# Engineering an antibody Fv against a peptidase S24-like protein

The target is a peptidase S24-like protein from Actinomycetes.

Target sequence: MMKVIAERLAAGETVSFRPTGSSMVPLIRSRQLVTVAPCDPAAVEVGDIVLARVAGAVYLHLVSAVDHARGRVRISNNRGRVNGWTNHARVYGICVAVDGNPRPRTAGKAL

Starting heavy and light chains, each numbered sequentially: VH: EVQLVQSGAEVKKPGESLKISCKGSGYTFTSYLLGWVRQMPGKGLEWMGIIYPRISYTRYSPSFQGQVTISADKSITTAYLQWSSLKASDTAMYYCARDHPPEGLLYWGQGTLVTVSS VL: DIVMTQTPLSSPVTLGQPASISCRSSQSLVSDNGDNLLSWLQQRPGQPPRLLIYDASKRASGVPDRFSGSGAGTDFTLKISRVEAEDVGVYYCMQTLEQPRTFGGGTKVEIK

Predicted starting complex, target first:
Amino acid sequence: MMKVIAERLAAGETVSFRPTGSSMVPLIRSRQLVTVAPCDPAAVEVGDIVLARVAGAVYLHLVSAVDHARGRVRISNNRGRVNGWTNHARVYGICVAVDGNPRPRTAGKAL
Amino acid sequence: EVQLVQSGAEVKKPGESLKISCKGSGYTFTSYLLGWVRQMPGKGLEWMGIIYPRISYTRYSPSFQGQVTISADKSITTAYLQWSSLKASDTAMYYCARDHPPEGLLYWGQGTLVTVSS
Amino acid sequence: DIVMTQTPLSSPVTLGQPASISCRSSQSLVSDNGDNLLSWLQQRPGQPPRLLIYDASKRASGVPDRFSGSGAGTDFTLKISRVEAEDVGVYYCMQTLEQPRTFGGGTKVEIK
Repeated sequence: MMKVIAERLAAGETVSFRPTGSSMVPLIRSRQLVTVAPCDPAAVEVGDIVLARVAGAVYLHLVSAVDHARGRVRISNNRGRVNGWTNHARVYGICVAVDGNPRPRTAGKAL
Repeated sequence: EVQLVQSGAEVKKPGESLKISCKGSGYTFTSYLLGWVRQMPGKGLEWMGIIYPRISYTRYSPSFQGQVTISADKSITTAYLQWSSLKASDTAMYYCARDHPPEGLLYWGQGTLVTVSS
Repeated sequence: DIVMTQTPLSSPVTLGQPASISCRSSQSLVSDNGDNLLSWLQQRPGQPPRLLIYDASKRASGVPDRFSGSGAGTDFTLKISRVEAEDVGVYYCMQTLEQPRTFGGGTKVEIK
């Protein structure tokens, strides 16, 4: 599911879907409707939720750090576990809404 | 220059409330995570919790969940640690620390000594 | 929570001699992209902690090269190649893989 969504985002499409799992609770609960839009990875900030690849897996997780000098973001789940750093080319989109409720300060980051 | 300046030492009695502060300067306050660390007299370091200031999201260590409140005021670039009812066992040095990628906790406040005694 | 076990508790060292501090975690500290998320902190007497080493082996900005970190997975070591008077203090390992962050119990380095 996540790989297909990443491909649609790469094609410039905004995608809504219902992810499963508990790693983002309470920010995203299992099967809530999440809307993800293409984004400028350089505009991503700490606290944003992004669809990104770390190593071989695609996650819908928090940005816990931004390293502008190296063009990287650190991806972490909401249980506090770090997935790792990934580069801008592997940031596919930004979560703009959950169940129709806009996420704070995401305006201007979607393409 | 990045600085974290904490509020001054406190002497309190059990049952009193307290709010101590950590003011950040020399950087964009909302761009970095900030954590709180306790050090009881003669003891090691204990992680209390972390805040994402931009979205006001906090995560506590289990032993501190429900015991303290971590918060921030973005308009004055200040983080807070707050007790509603202090105990003698809250006597400790409290540090704030800012995450600095890629290194981690590079910037620390000077510490706030809290003494709680009857 | 990840339990961090640090040895020795005290390390008295002759000035100019090496010191070695061990840290073991109750589970692997390897992130999904292969980094070992272990930091070393120094706390000099009366001072806040100071970051020395991150990602097991990388020196933080301004840290002298006599400090080195090594290890992977669950076993990590901090070495001071030649202890100087300014190195007196307590050293802590800290895992940064997950919240809550957890610390080792500390190792006091002192000149004998």

All structures and binding outcomes here are computed predictions, with no experiment behind them.

## CDR-H1, CDR-H2 and the light-chain loops

The first mutant combines heavy L33→I with light Q99→F. Heavy L33 rests against target V46 and S64, while light Q99 lies on target G80 and shares a backbone hydrogen bond with it. Of the mutant and the starting sequence, the better predicted binder is the mutant, which becomes the parent sequence. The isoleucine retains only S64, and the phenylalanine keeps both G80 interactions. These contacts do not explain the gain.

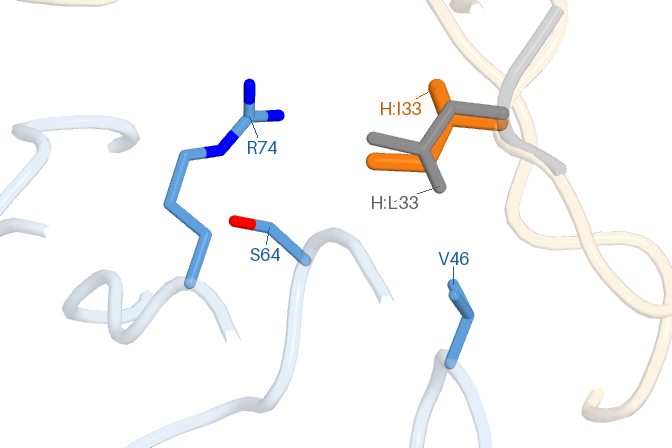
Heavy L33→I, with the old side chain in gray, the new one in orange, and target V46, S64 and R74 in blue. In every panel, a dashed line is a polar contact in that particular model; the discussion ignores those that don't recur across predictions.

Heavy R59→Y is next paired with light D32→F. Heavy R59 touches target R79 and hydrogen-bonds to the N78 backbone; light D32 hydrogen-bonds to target Y59 and N83. This mutant is predicted to lose much of its affinity and is dropped. No reliable pose emerges. Replacing a small hydrogen-bond acceptor with a bulky ring is a plausible cause, though either mutation could be responsible.

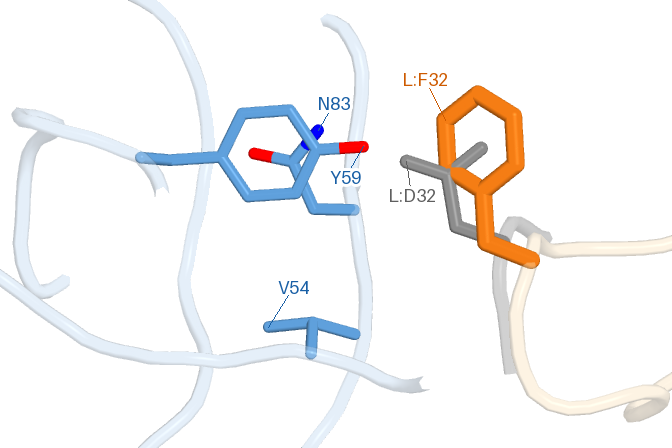
Light D32→F laid onto the parent's pose, beside target V54, Y59 and N83.

Light L97→E replaces a leucine that leans on target R81 and pairs its backbone with V82. By the model's reckoning, the mutant binds far more weakly than the parent sequence, so leucine stays. The pose is again uncertain. Although glutamate seems a natural partner for arginine, this site may need nonpolar packing against the arginine's hydrocarbon stem.

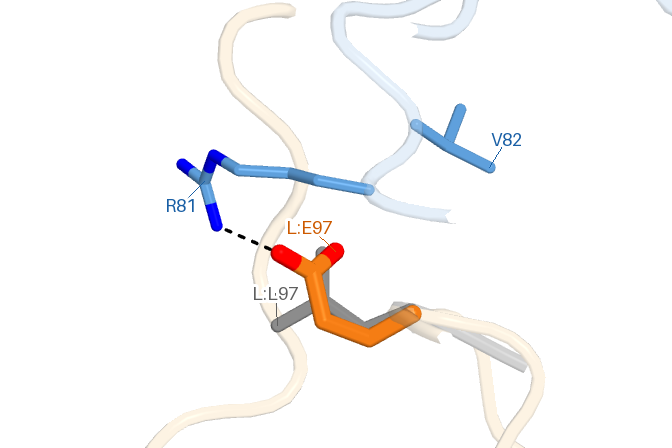
Light L97→E beside target R81 and V82.

Heavy Y52→L and heavy R54→K alter CDR-H2 together. The tyrosine covers target V46 and G47, while the arginine forms salt bridges with target E45 and D48 and hydrogen bonds with V46 and R105. The parent sequence is the better predicted binder of the two and is retained. Leucine reaches only V46, and lysine keeps only the E45 bridge. A single amino group probably cannot serve as many partners as arginine's broad guanidinium, though lost packing may also contribute.

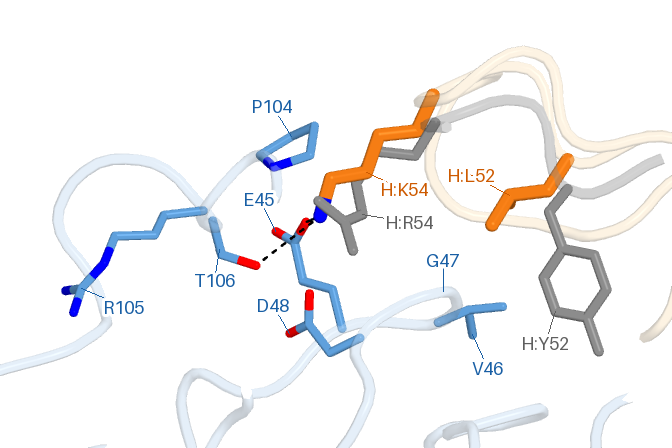
Heavy Y52→L and R54→K near target E45, V46, G47, D48 and R105.

Light T96→E and light F99→L change a residue that grazes target V82 and the one bonded to target G80. The mutant is expected to keep about the same affinity and is not adopted. Contacts at both positions persist, perhaps because the bond to G80 uses only backbone atoms.

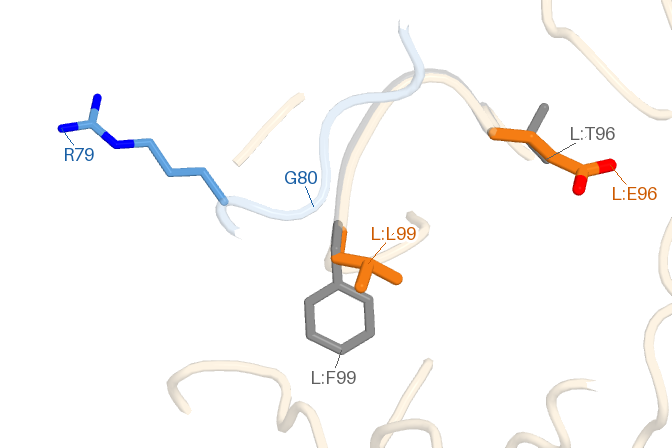
Light T96→E and F99→L with target R79 and G80.

## CDR-H3, CDR-H2 and CDR-L1

Heavy R54→G removes the side chain bridging target E45 and D48, while heavy P101→T replaces a proline nestled against target A65, V66 and W85. The model makes this a much weaker binder, and the parent sequence stands. Glycine holds no lasting contact, threonine only brushes A65 and W85, and heavy P102 leaves target R70. Weakening two patches at once probably accounts for the size of the loss.

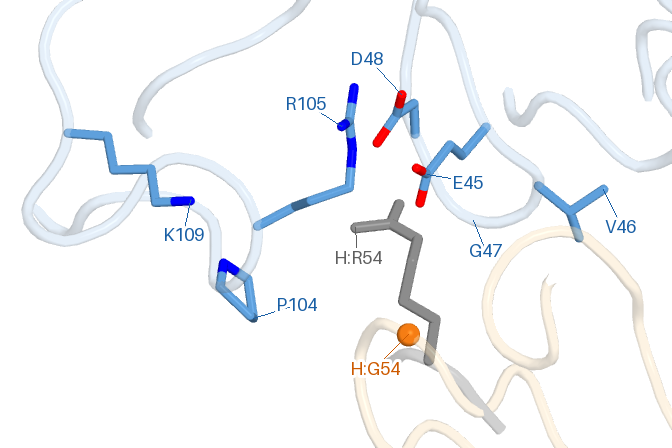
Heavy R54→G near target E45, V46, D48, R105 and K109.

Heavy P102→W changes the proline that touches target R70. Between mutant and parent sequence, the prediction favors the parent, so proline remains. Tryptophan reaches target D67 as well as R70, so the contacts alone do not explain the loss. Proline's rigidity may help shape the loop.

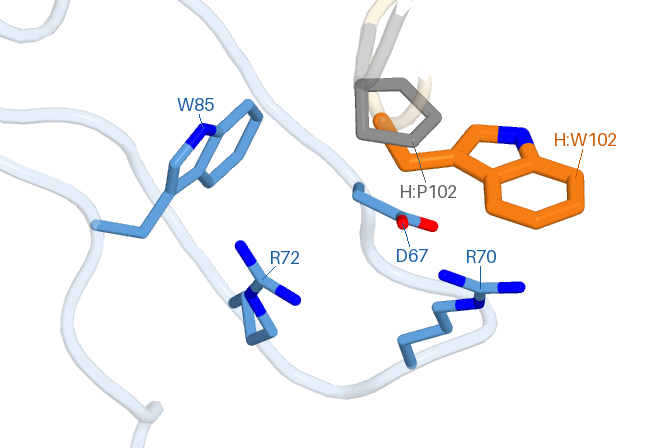
Heavy P102→W among target D67, R70, R72 and W85.

Heavy Y57→N replaces a ring that lies against target L27 and N78 and hydrogen-bonds to the latter. The mutant is predicted to gain greatly in affinity and becomes the parent sequence. Asparagine preserves the L27 contact and the hydrogen bond, while heavy Y52 now also reaches target L62 and S64. The smaller polar side chain may let CDR-H2 settle closer to the surface.

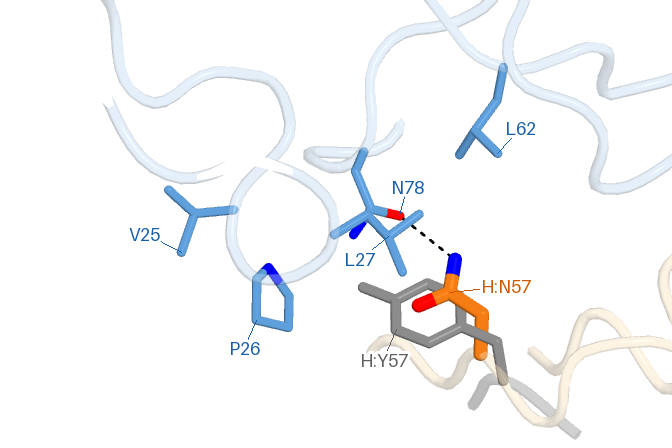
Heavy Y57→N near target P26, L27, L62 and N78.

Heavy R54→L comes with light D32→T. The arginine bridges target E45 and D48; the aspartate now pairs with target R81 besides bonding to Y59 and N83. As modelled, the mutant is a weaker binder than the parent sequence and is set aside. Leucine touches only target R105, and threonine retains just the packing and backbone bond with N83. The loss of salt bridges at either or both sites is the likely cost.

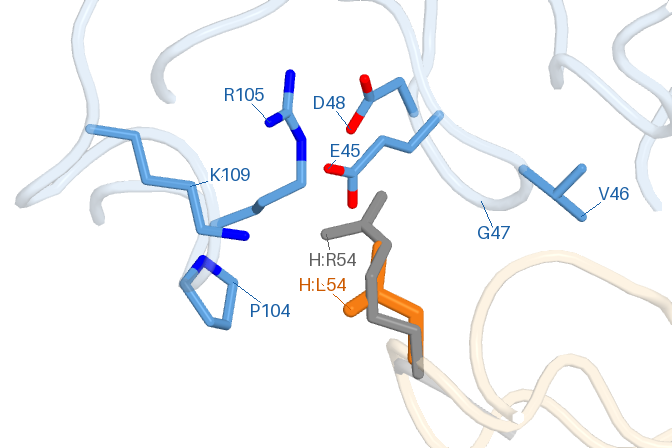
Heavy R54→L near target E45, D48, P104 and R105.

## Around the target's N78–W85 segment

Light T96→Q and light F99→D revisit the positions that skim target V82 and bond to G80. Of the two sequences, the mutant is the better computed binder, and both mutations carry forward. Their own contacts are unchanged, but heavy R59 now touches target G80, and light R101 bonds to the G80 backbone and no longer sits close to target R74. The aspartate may steer these arginines and ease charge repulsion, although its effect cannot be separated from the glutamine's.

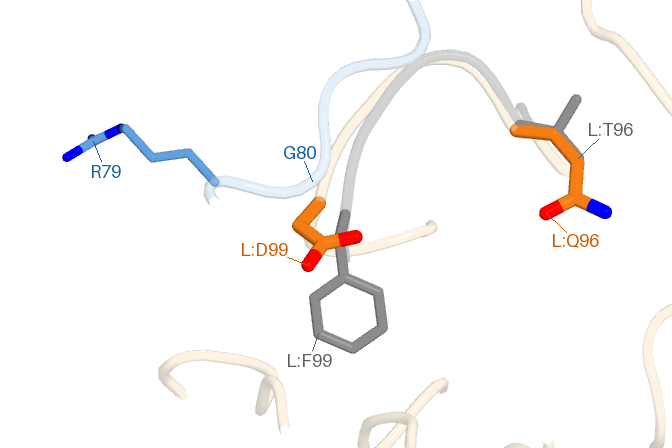
Light T96→Q and F99→D with target R79 and G80.

Heavy R59→L and light D35→V replace an arginine stretched along target N78, R79 and G80 and an aspartate at the fringe of target W85. Predicted affinity holds roughly level, and the parent sequence is kept. Leucine retains N78, while valine has no stable partner. Neither charge appears essential, though new packing by heavy I55 and light N33 may compensate.

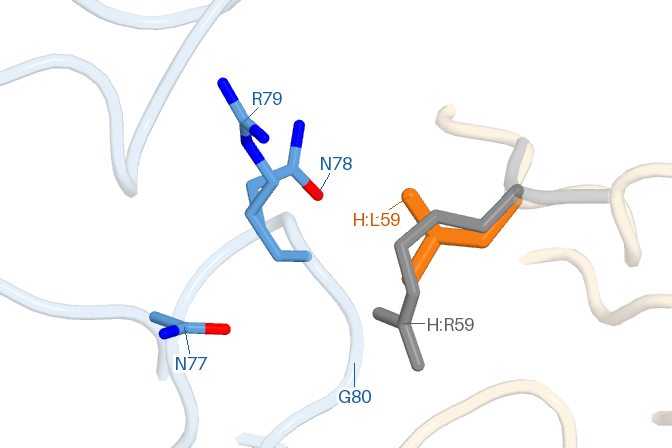
Heavy R59→L beside target N77, N78, R79 and G80.

Heavy P101→L and light D99→P change the proline on target A65, V66 and W85 and the residue bonded to G80. The model judges the mutant a weaker binder, so it is discarded. Leucine only grazes target R74 and W85. The new proline touches target R79 through R81 but loses the G80 bond, presumably because it has no amide hydrogen. Either loss could explain the result.

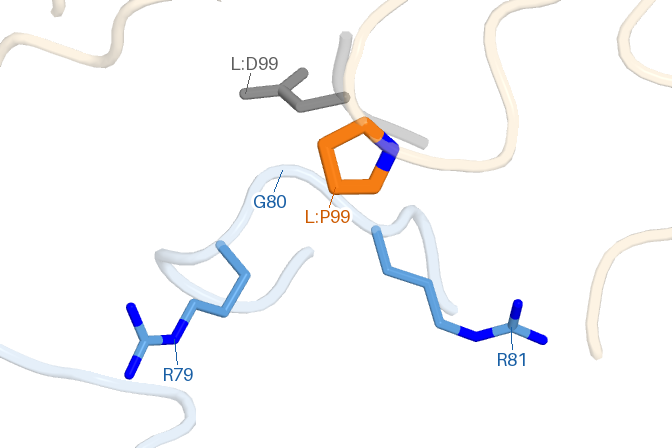
Light D99→P beside target R79, G80 and R81.

Light D99→G removes the side chain from that same partner of target G80. Neither sequence is clearly the better predicted binder, so aspartate stays. Glycine keeps the backbone bond, although light R101 loses its own bond to G80 and returns toward target R74. This suggests that the backbone matters more here than the charge, and that aspartate's steering of the arginines is worth little.

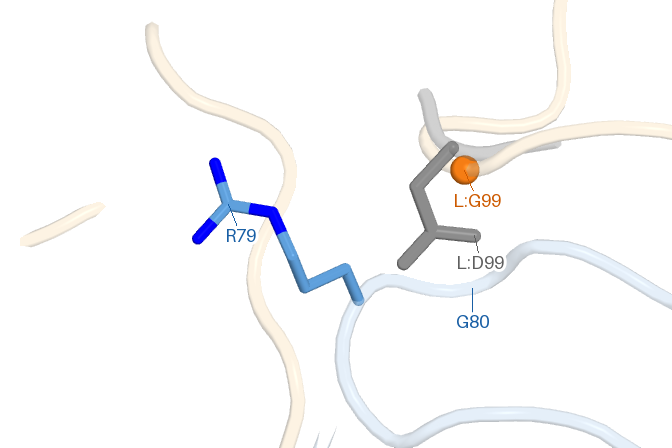
Light D99→G beside target R79 and G80.

## Facing target G47, S64 and R74

Heavy I55→W and heavy D99→K alter a contact with target G47 and a salt bridge with target R74. The mutant is expected to lose affinity sharply and is not kept. Tryptophan adds a hydrogen bond to the G47 backbone and touches target R103 and P104, but lysine sets a positive charge beside R74. The charge reversal is the likelier cause, though the bulky ring may share the blame.

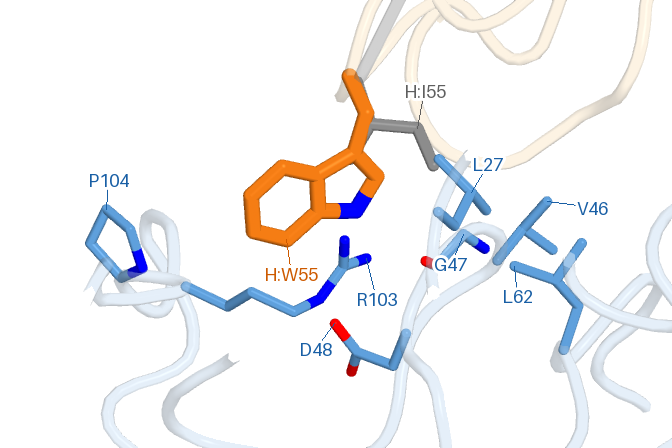
Heavy I55→W near target G47, R103 and P104.

Heavy I33→V shortens the side chain on target S64, while heavy N57→Y restores the ring beside target L27 and N78. By the model's estimate, the mutant binds more weakly, and the parent sequence continues. Valine scarcely reaches target V46 and S64, tyrosine resumes its old contacts, and light D99 loses its bond to target G80. This fits the earlier preference for asparagine, though valine may contribute.

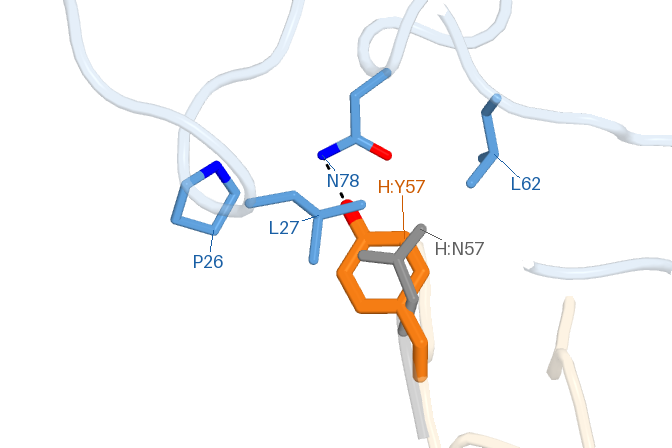
Heavy N57→Y among target P26, L27, L62 and N78.

Heavy D99→Y and light R101→Q replace the salt-bridge partner of target R74 and a hydrogen-bond donor to target G80. The parent sequence is by far the better predicted binder and is retained. The mutant docks differently, with tyrosine on target P26 and glutamine just reaching P26 and R29. Losing the R74 bridge may remove an anchor for the original pose.

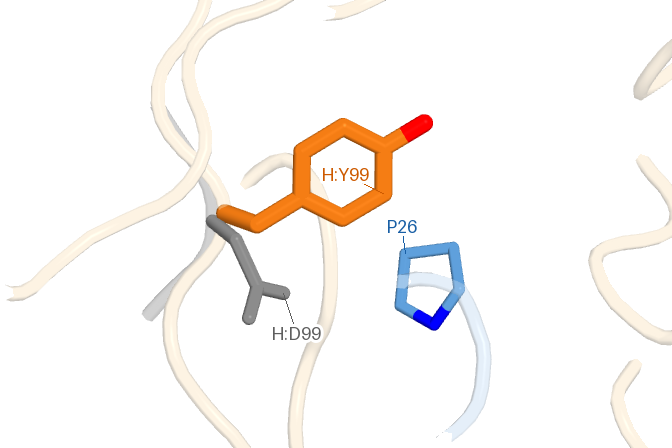
Heavy D99→Y near target P26, with the parent laid onto the new pose.

Heavy I33→Q and light R101→T change the residues that touch target S64 and bond to target G80. The mutant is predicted to keep about the parent's affinity and is not adopted. Glutamine hydrogen-bonds to the S64 backbone, while threonine makes no persistent contact. Unless the new bond masks a loss, light R101 seems dispensable, which points to heavy D99→Y as the main cause of the preceding result.

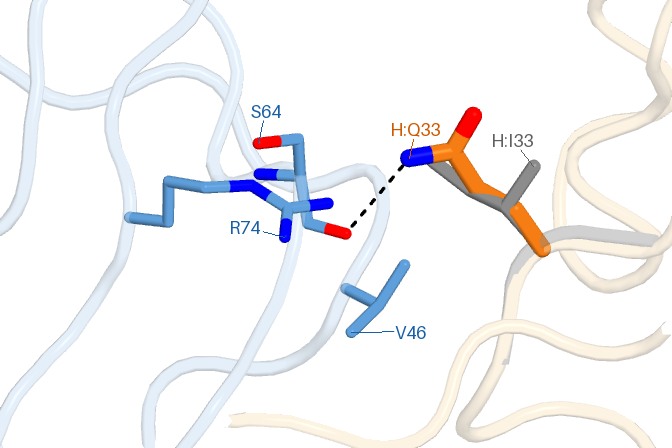
Heavy I33→Q near target V46, S64 and R74.

## The whole interface

The best design carries heavy L33→I and Y57→N with light T96→Q and Q99→D. Its interface is modelled with confidence, and it is predicted to bind far better than the starting antibody.

Final sequence: VH: EVQLVQSGAEVKKPGESLKISCKGSGYTFTSYILGWVRQMPGKGLEWMGIIYPRISNTRYSPSFQGQVTISADKSITTAYLQWSSLKASDTAMYYCARDHPPEGLLYWGQGTLVTVSS VL: DIVMTQTPLSSPVTLGQPASISCRSSQSLVSDNGDNLLSWLQQRPGQPPRLLIYDASKRASGVPDRFSGSGAGTDFTLKISRVEAEDVGVYYCMQQLEDPRTFGGGTKVEIK

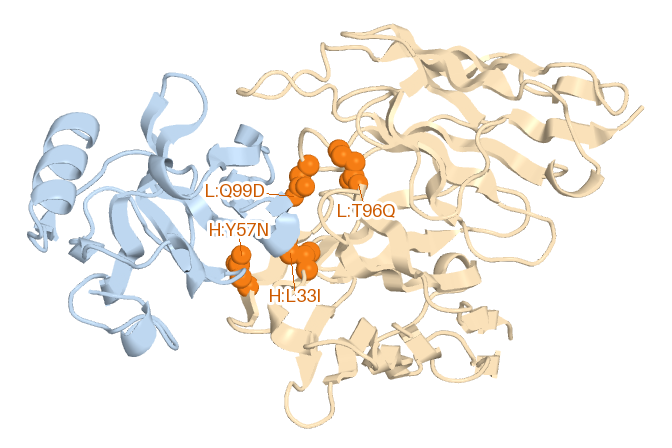
The final complex, with the target in pale blue, the binder in pale orange, and side chains that differ from the start as orange spheres.

For this target, single mutations give the clearest guidance. The predictions favor a small polar asparagine over tyrosine at heavy 57, proline over tryptophan at heavy 102, and nonpolar leucine over glutamate at light 97.

Paired mutations suggest, less directly, keeping the complementary charges: heavy R54 against target E45 and D48, heavy D99 against target R74, and light D32 among target Y59, R81 and N83. They also support a compact proline at heavy 101 against target A65, V66 and W85.

Light 99 accepts varied side chains but appears to need a backbone that can bond to target G80, so proline is best avoided there. Heavy 33, heavy 59 and light 101 allow some latitude. Overall, the predictions favor preserving the salt bridges and backbone hydrogen bonds over adding aromatic bulk for extra contact.